# Mutating a nanobody against an amoeba adaptor protein

The target is late endosomal/lysosomal adaptor and MAPK and MTOR activator 4 from Anaeramoeba flamelloides, possibly a single domain of it.

Target sequence: MTDWLNESVVKHQSGYLILDKESGKIERASGELEKNKEEIASILYKMTQEVNGFISSLSEDFKRIEVNVGKKTFLIATNSEKIIVIQKK

Starting nanobody (VHH, 117 residues): QVQLQESGGGLVQAGGSLRLSCAASGSTSSIYAMGWYRQAPGKQRELVAVIIGVVKAYADSVKGRFTISRDNAKNTVYLQMDSLRPEDTAVYYCNAFLGKNPGIQYWGQGTQVTVSS

This is the structural model for those sequences.
Amino acid sequence: MTDWLNESVVKHQSGYLILDKESGKIERASGELEKNKEEIASILYKMTQEVNGFISSLSEDFKRIEVNVGKKTFLIATNSEKIIVIQKK
Amino acid sequence: QVQLQESGGGLVQAGGSLRLSCAASGSTSSIYAMGWYRQAPGKQRELVAVIIGVVKAYADSVKGRFTISRDNAKNTVYLQMDSLRPEDTAVYYCNAFLGKNPGIQYWGQGTQVTVSS
């Protein structure tokens, strides 16, 4: 797990999603992200897959993504198997 | 076809803040992404932050300290730099990507940021 997903980050969030990287299926949802989880997961999965391709072409060091939708901010991290979405307070 | 003009650089003490601006003009409707790069003396130019629609991404070295944002009405991208360190000293360049093909890019002239201890 990346260092930025430590205990402090988890405590200062209003919800999270864990998605399977290959399928985009929801493996876990918590907090505010339990509402409309299928719609939010679908949108963020598509965004993450497209943007990661572009960002990776620019630099291999960029592995942390922030997405702003309306007044909500999501932090997205990806490893070899999972996409982890954290909604900031 | 796209012109980029940076501003906001200067000399600042460590721990201080600066806000860089990059105004885009010309055929701006085709811009897919905008970003900030920096180049310190004797080093290669490196990507610092990029904004693609509602998505922002940052280099690890500036995470938590720098924030990229965009004002679409003004066609202007900003880099808010907080908690500045001497290691952030560099010429900062704005760039713009047309479409998803990163081979088509436009660059500003750069703005110097110098952080003194």

The site includes a target helix bearing Met47, Glu50, Val51, Phe54, Ile55 and Leu58, a loop bearing Phe62, and a strand from Arg64 to Val69. The nanobody meets it mainly through its binding loops: CDR1 and CDR3 face the helix, while CDR2 also runs along the strand.

Numbering is sequential along each chain, with no antibody scheme, and residues are the nanobody's unless assigned to the target. Every structure here, and every gain, loss or tie, is a computational estimate rather than a measurement. Each design is built on the running best and compared with it, beginning with the starting nanobody.

## Design 1: A57G + K100Y + P102W

Q: Ala57 rests on target Phe62, Lys100 forms a salt bridge with target Glu50, and Pro102 lies against target Phe54. What happens when the first shrinks and the others turn aromatic?

A: Predicted affinity decreases sharply, and no reliable complex emerges. Lost packing, lost charge pairing or crowding by tryptophan could each be responsible.

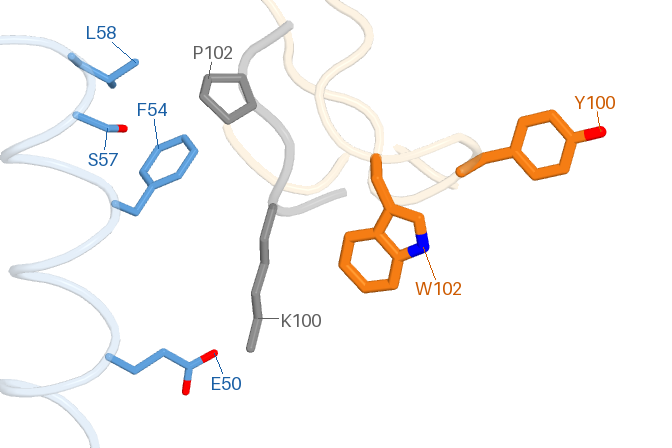
P102W and K100Y laid onto the earlier pose near target Glu50, Phe54, Ser57 and Leu58, with old side chains gray, new ones orange and target residues blue. In every panel, a dashed line is a polar contact in that particular model; the text counts only contacts that most of the models share.

## Design 2: F97Y

Q: Phe97 in CDR3 packs against target Phe54 and Leu58. What does adding a hydroxyl do?

A: The mutation is predicted to be harmless, but is not kept. Tyr97 touches the same residues, probably because the ring that suits this hydrophobic patch is preserved.

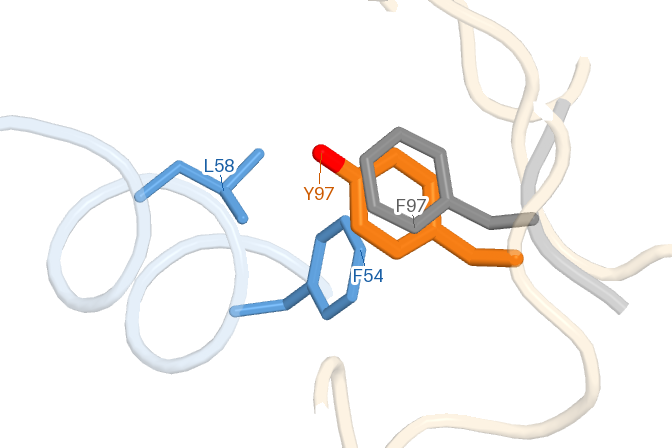
F97Y beside target Phe54 and Leu58.

## Design 3: A33G + V54G + V55I

Q: Ala33 touches target Phe54. Val54 contacts target Met47 and makes a backbone hydrogen bond with target Asn68, while Val55 sits against target Met47, Val51 and Val67. How do two glycines and an isoleucine fare?

A: The combination is predicted to be severely damaging, leaving the binding position uncertain. Glycines may loosen the loops, or isoleucine may overfill its space; the effects cannot be separated.

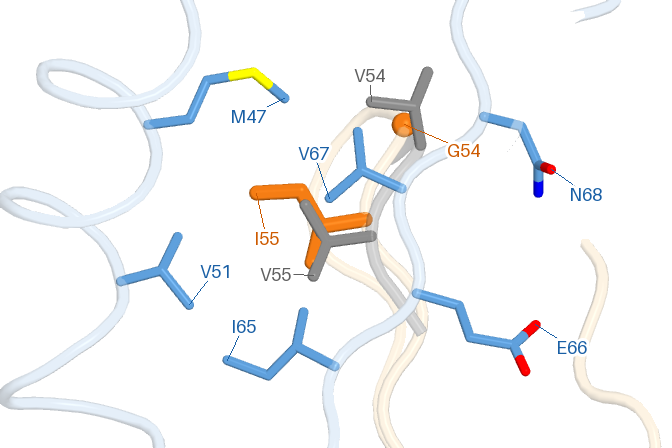
V55I and V54G near target Met47, Val51 and Ile65 to Asn68.

## Design 4: V54F + K56N + P102I

Q: Val54 touches target Met47, and the backbones of Val54 and Lys56 bond to target Asn68 and Glu66. Pro102 meets target Phe54. What follows from replacing all three?

A: Predicted affinity holds steady, and the running best stands. The nanobody's new Phe54 still touches target Met47, and Ile102 reaches target Phe54 and Leu58. Both backbone bonds survive, plausibly because strand pairing depends little on these side chains.

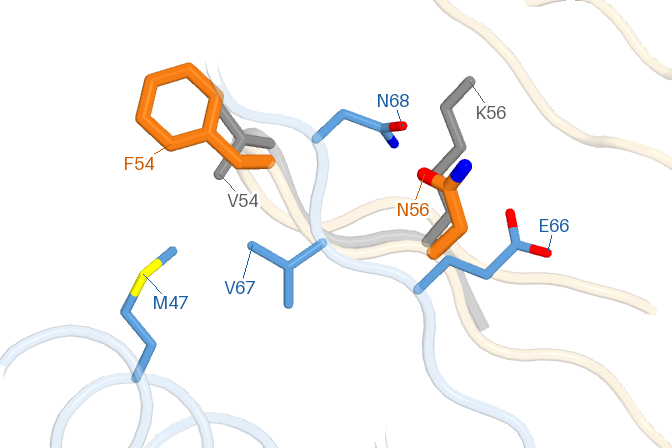
V54F and K56N with target Met47, Glu66, Val67 and Asn68.

## Design 5: F97L

Q: Phe97 presents its ring to target Phe54 and Leu58. How does leucine compare?

A: It underperforms badly in silico, with no dependable pose. Since tyrosine is tolerated, the position seems to need a broad, flat aromatic face, which leucine lacks despite being hydrophobic.

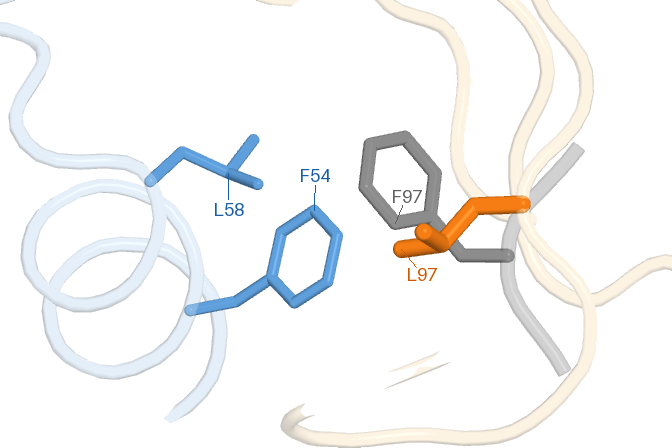
F97L beside target Phe54 and Leu58.

## Design 6: V54P + V55T + P102L

Q: Val54 pairs with target Asn68, Val55 touches target Met47, Val51 and Val67, and Pro102 contacts target Phe54. What do proline, threonine and leucine do in their places?

A: Together they are predicted to be very harmful, and the complex cannot be modelled with confidence. Proline lacks a backbone NH and may disturb strand pairing, while threonine brings a hydroxyl into hydrophobic surroundings. No single cause is established.

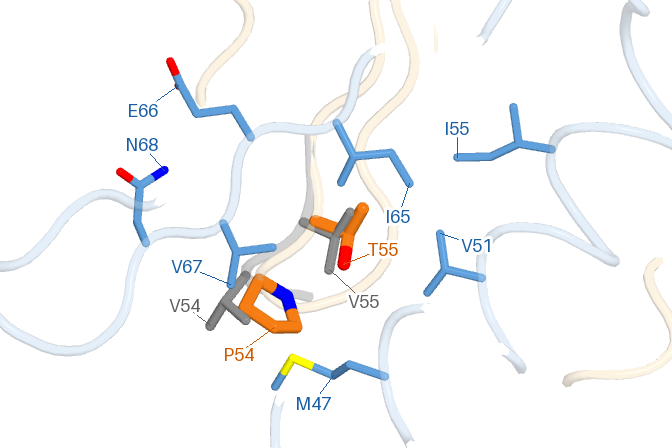
V55T and V54P laid onto the earlier pose near target Met47, Val51, Ile55 and Ile65 to Asn68.

## Design 7: M34V

Q: Met34 in CDR1 has no consistent contact with the target. What is the effect of a shorter, branched side chain?

A: Predicted affinity increases, and this becomes the running best. Val34 makes no consistent contact either, and Val55 loses touch with target Val67, so contacts do not explain the gain. Position 34 usually faces a nanobody's core, where valine might adjust how neighbouring Tyr32 and Ala33 are held.

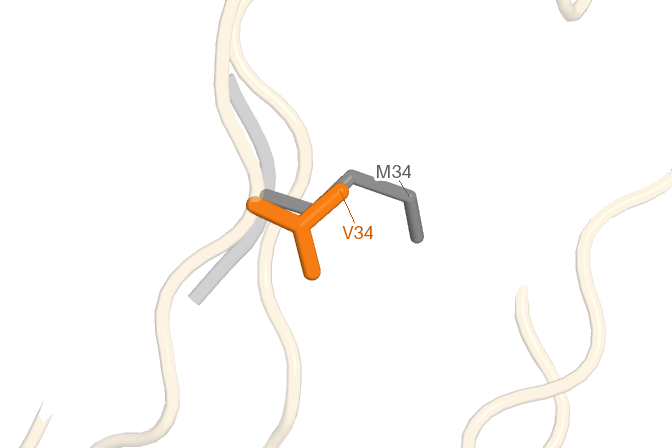
M34V, with no target residue near enough to draw.

## Design 8: Y32Q

Q: Tyr32 in CDR1 lies against target Phe54. What happens with glutamine there?

A: A large decrease in predicted affinity follows, with no trustworthy pose. A flexible, polar amide is probably a poor substitute for a ring against the target's phenylalanine.

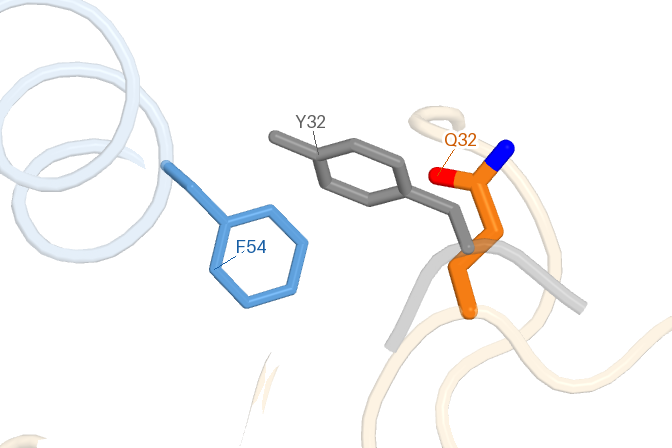
Y32Q next to target Phe54.

## Design 9: A59P + F97Y + K100L

Q: Ala59 touches target Phe62, Phe97 contacts target Phe54 and Leu58, and Lys100 pairs with target Glu50. How does this combination fare?

A: It underperforms the running best in silico. Pro59 and Tyr97 keep their positions' contacts, but Leu100 gives up the salt bridge and only grazes target Phe54. Val54 and Val55 also leave target Met47. Since F97Y alone is tolerated in design 2, the lost charge and the rigid proline are the likelier causes.

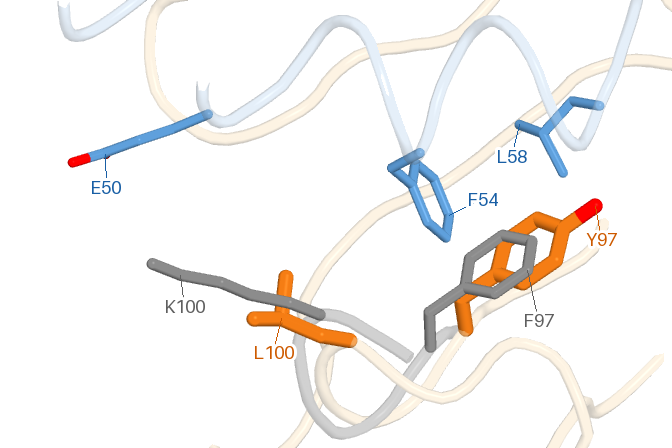
F97Y and K100L with target Glu50, Phe54 and Leu58.

## Design 10: A33V

Q: The methyl group of Ala33 meets target Phe54. What does a larger hydrophobic group do?

A: Valine is predicted to be highly damaging, and no convincing complex forms in the model. The space against the target's ring is probably too tight for a branched side chain.

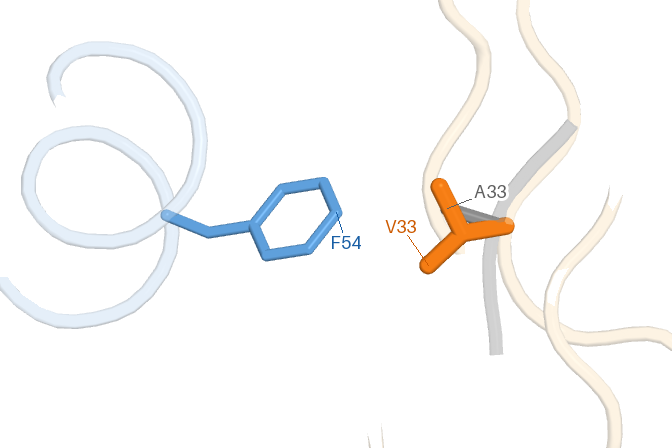
A33V laid onto the earlier pose beside target Phe54.

## Design 11: Y32M

Q: Tyr32 packs against target Phe54. How does a flexible, nonpolar methionine compare?

A: Predicted affinity decreases steeply, and the pose is unreliable. With both polar and nonpolar replacements faring poorly, tyrosine's ring, perhaps together with its hydroxyl, appears to be what matters.

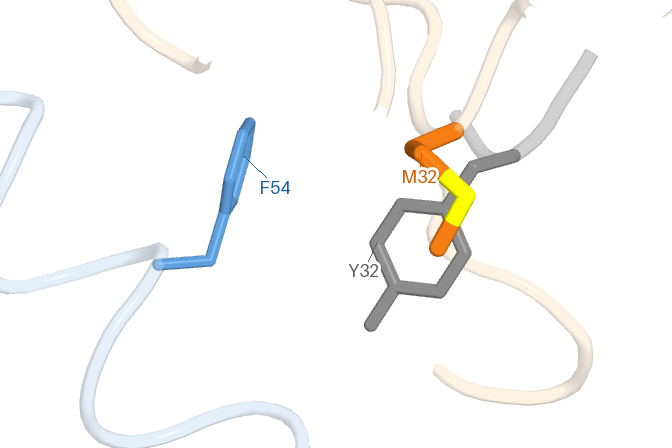
Y32M next to target Phe54.

## Design 12: V54A + Y58V + F97Y

Q: Val54 contacts target Met47 and Asn68, Tyr58 brushes target Phe62 and Arg64, and Phe97 touches target Phe54 and Leu58. What comes of trimming the first two and adding a hydroxyl to the third?

A: The set is predicted to be tolerated, without displacing the running best. Ala54 loses target Met47 but retains the backbone bond to target Asn68. Val58 grazes target Phe62, and Tyr97 keeps both partners. Side-chain bulk at 54 and 58 seems dispensable here.

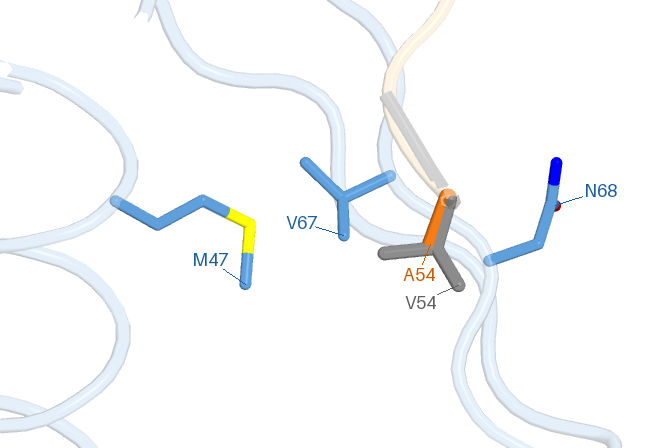
V54A with target Met47, Val67 and Asn68.

## Design 13: K56G + F97Y + K100R

Q: Lys56 bonds through its backbone to target Glu66, Phe97 meets target Phe54 and Leu58, and Lys100 forms a salt bridge with target Glu50. What do glycine, tyrosine and arginine bring?

A: The trio is predicted to be advantageous and joins M34V in the running best. Each new residue preserves its predecessor's contacts. Tyr58 gains a backbone bond to target Arg64, and Ile52 and Val55 pick up target Val51 and Val67 respectively, though some other packing is lost. Glycine may let the strands settle together, or arginine may pair better with glutamate, but no mutation can be credited individually.

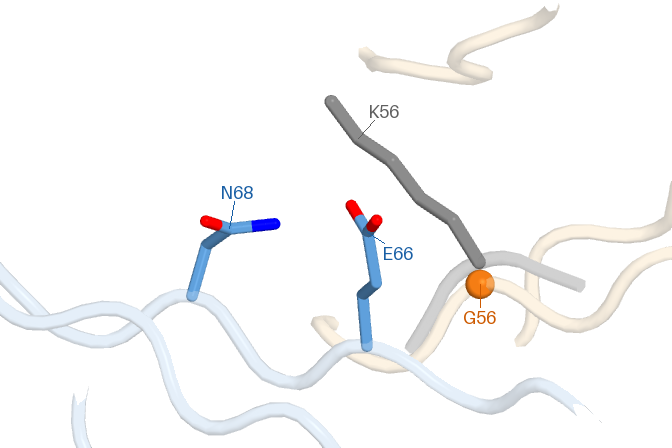
K56G beside target Glu66 and Asn68.

## Design 14: Y58W

Q: Tyr58 now packs against target Arg64 and Glu66, with a backbone bond to the former. What does a larger ring do?

A: Tryptophan is predicted to be harmful. Trp58 touches target Arg64, Ile65 and Glu66, but the backbone bond disappears. Its bulk may push the strands out of alignment, costing more than the extra packing provides.

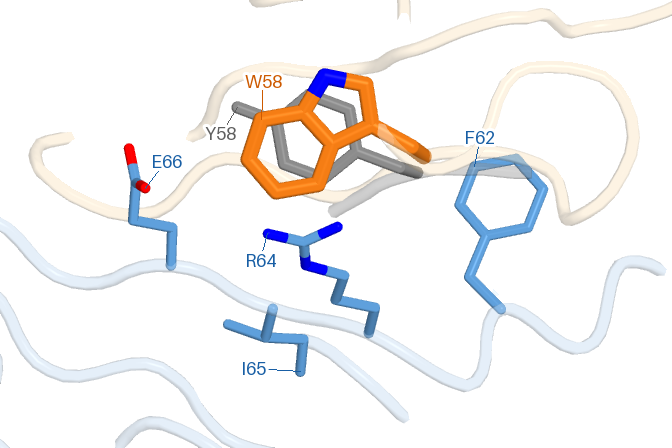
Y58W with target Phe62, Arg64, Ile65 and Glu66.

## Design 15: Y58N

Q: Tyr58 lies across target Arg64 and Glu66. What happens with a small, polar side chain?

A: Predicted affinity is essentially unchanged, so tyrosine stays. Asn58 gives up the packing but keeps the backbone bond to target Arg64. Taken with design 14, this suggests the bond matters more than the ring.

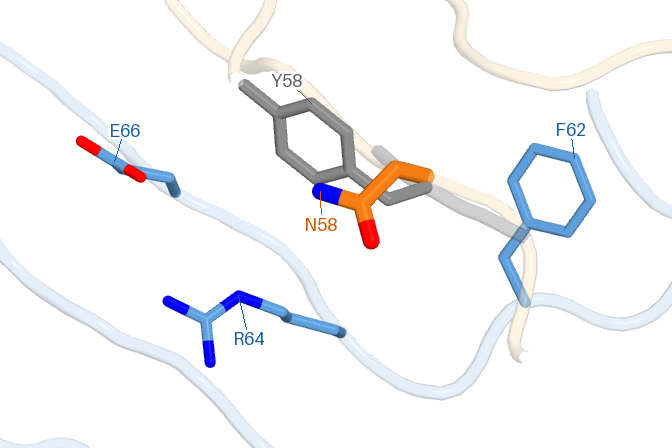
Y58N with target Phe62, Arg64 and Glu66.

## Design 16: P102T

Q: In the running best, Pro102 rests on target Leu58. How does threonine fare?

A: The mutation is predicted to be harmless, though it is not carried forward. Thr102 has no lasting target contact, suggesting that proline's packing contributes little.

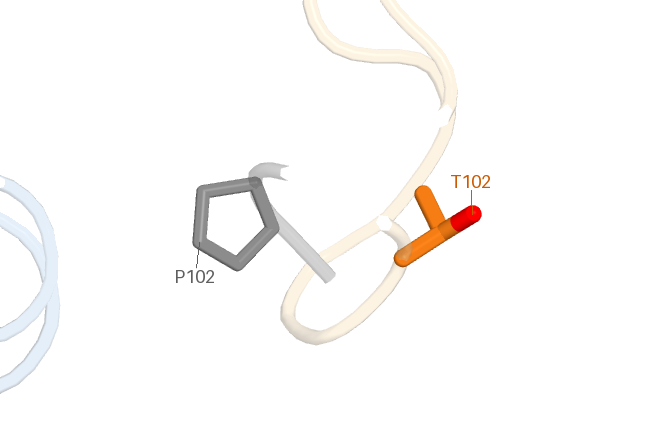
P102T with the old binder laid onto the new pose and no target residue near enough to draw.

## Design 17: V55A

Q: Val55 sits against target Met47, Val51 and Val67, between helix and strand. What is the effect of cutting it back to a methyl group?

A: Alanine outperforms valine in silico and enters the running best. Ala55 only lightly touches target Val51, Ile65, Glu66 and Val67, so added packing at this position is not the explanation. A smaller side chain may relieve crowding. That fits the poor showing of branched isoleucine and threonine, although both came with other mutations.

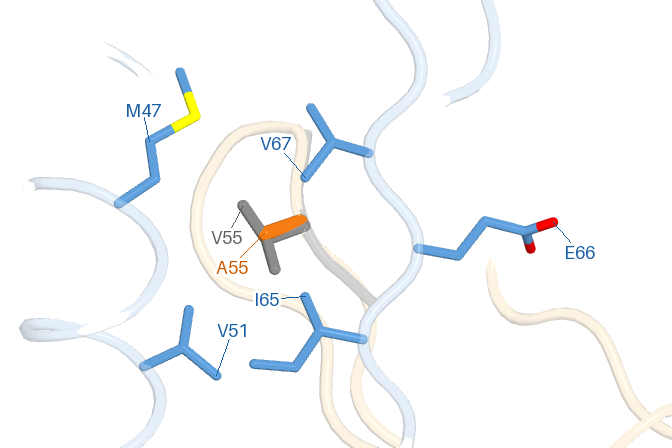
V55A with target Met47, Val51, Ile65, Glu66 and Val67.

## The overall best

Design 17 carries M34V + V55A + K56G + F97Y + K100R. It far outperforms the starting nanobody in silico, and its interface is modelled with confidence.

Final sequence: QVQLQESGGGLVQAGGSLRLSCAASGSTSSIYAVGWYRQAPGKQRELVAVIIGVAGAYADSVKGRFTISRDNAKNTVYLQMDSLRPEDTAVYYCNAYLGRNPGIQYWGQGTQVTVSS

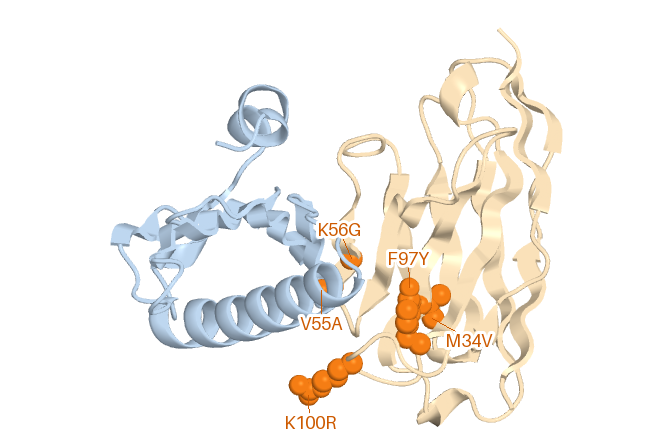
The whole final complex, with the target pale blue, the nanobody pale orange and side chains that differ from the start as orange spheres.

## What the target wants from a binder

The predictions favor close packing around target Phe54: tyrosine at 32, alanine at 33, and phenylalanine or tyrosine at 97, which also covers target Leu58. In the final model, Tyr32 additionally forms a hydrogen bond with target Glu50. Ile52 adds hydrophobic contact with target Val51 and Phe54, while Leu47, Ala57 and Ala59 gather around target Phe62, though none of these is tested alone.

Along the strand, the predictions favor backbone bonds from positions 54, 56 and 58 to target Asn68, Glu66 and Arg64. Those side chains have some freedom, while small alanine is preferred at 55 and valine at 34, away from the interface. Position 102 accepts threonine as well as proline. A positive charge at 100 is a reasonable choice, but its salt bridge is not among the final model's contacts.

The predictions argue against losing the ring at 32 or 97, enlarging 33, or placing tryptophan at 58. Glycine or proline at 54 also deserves caution, although each appears only alongside other mutations.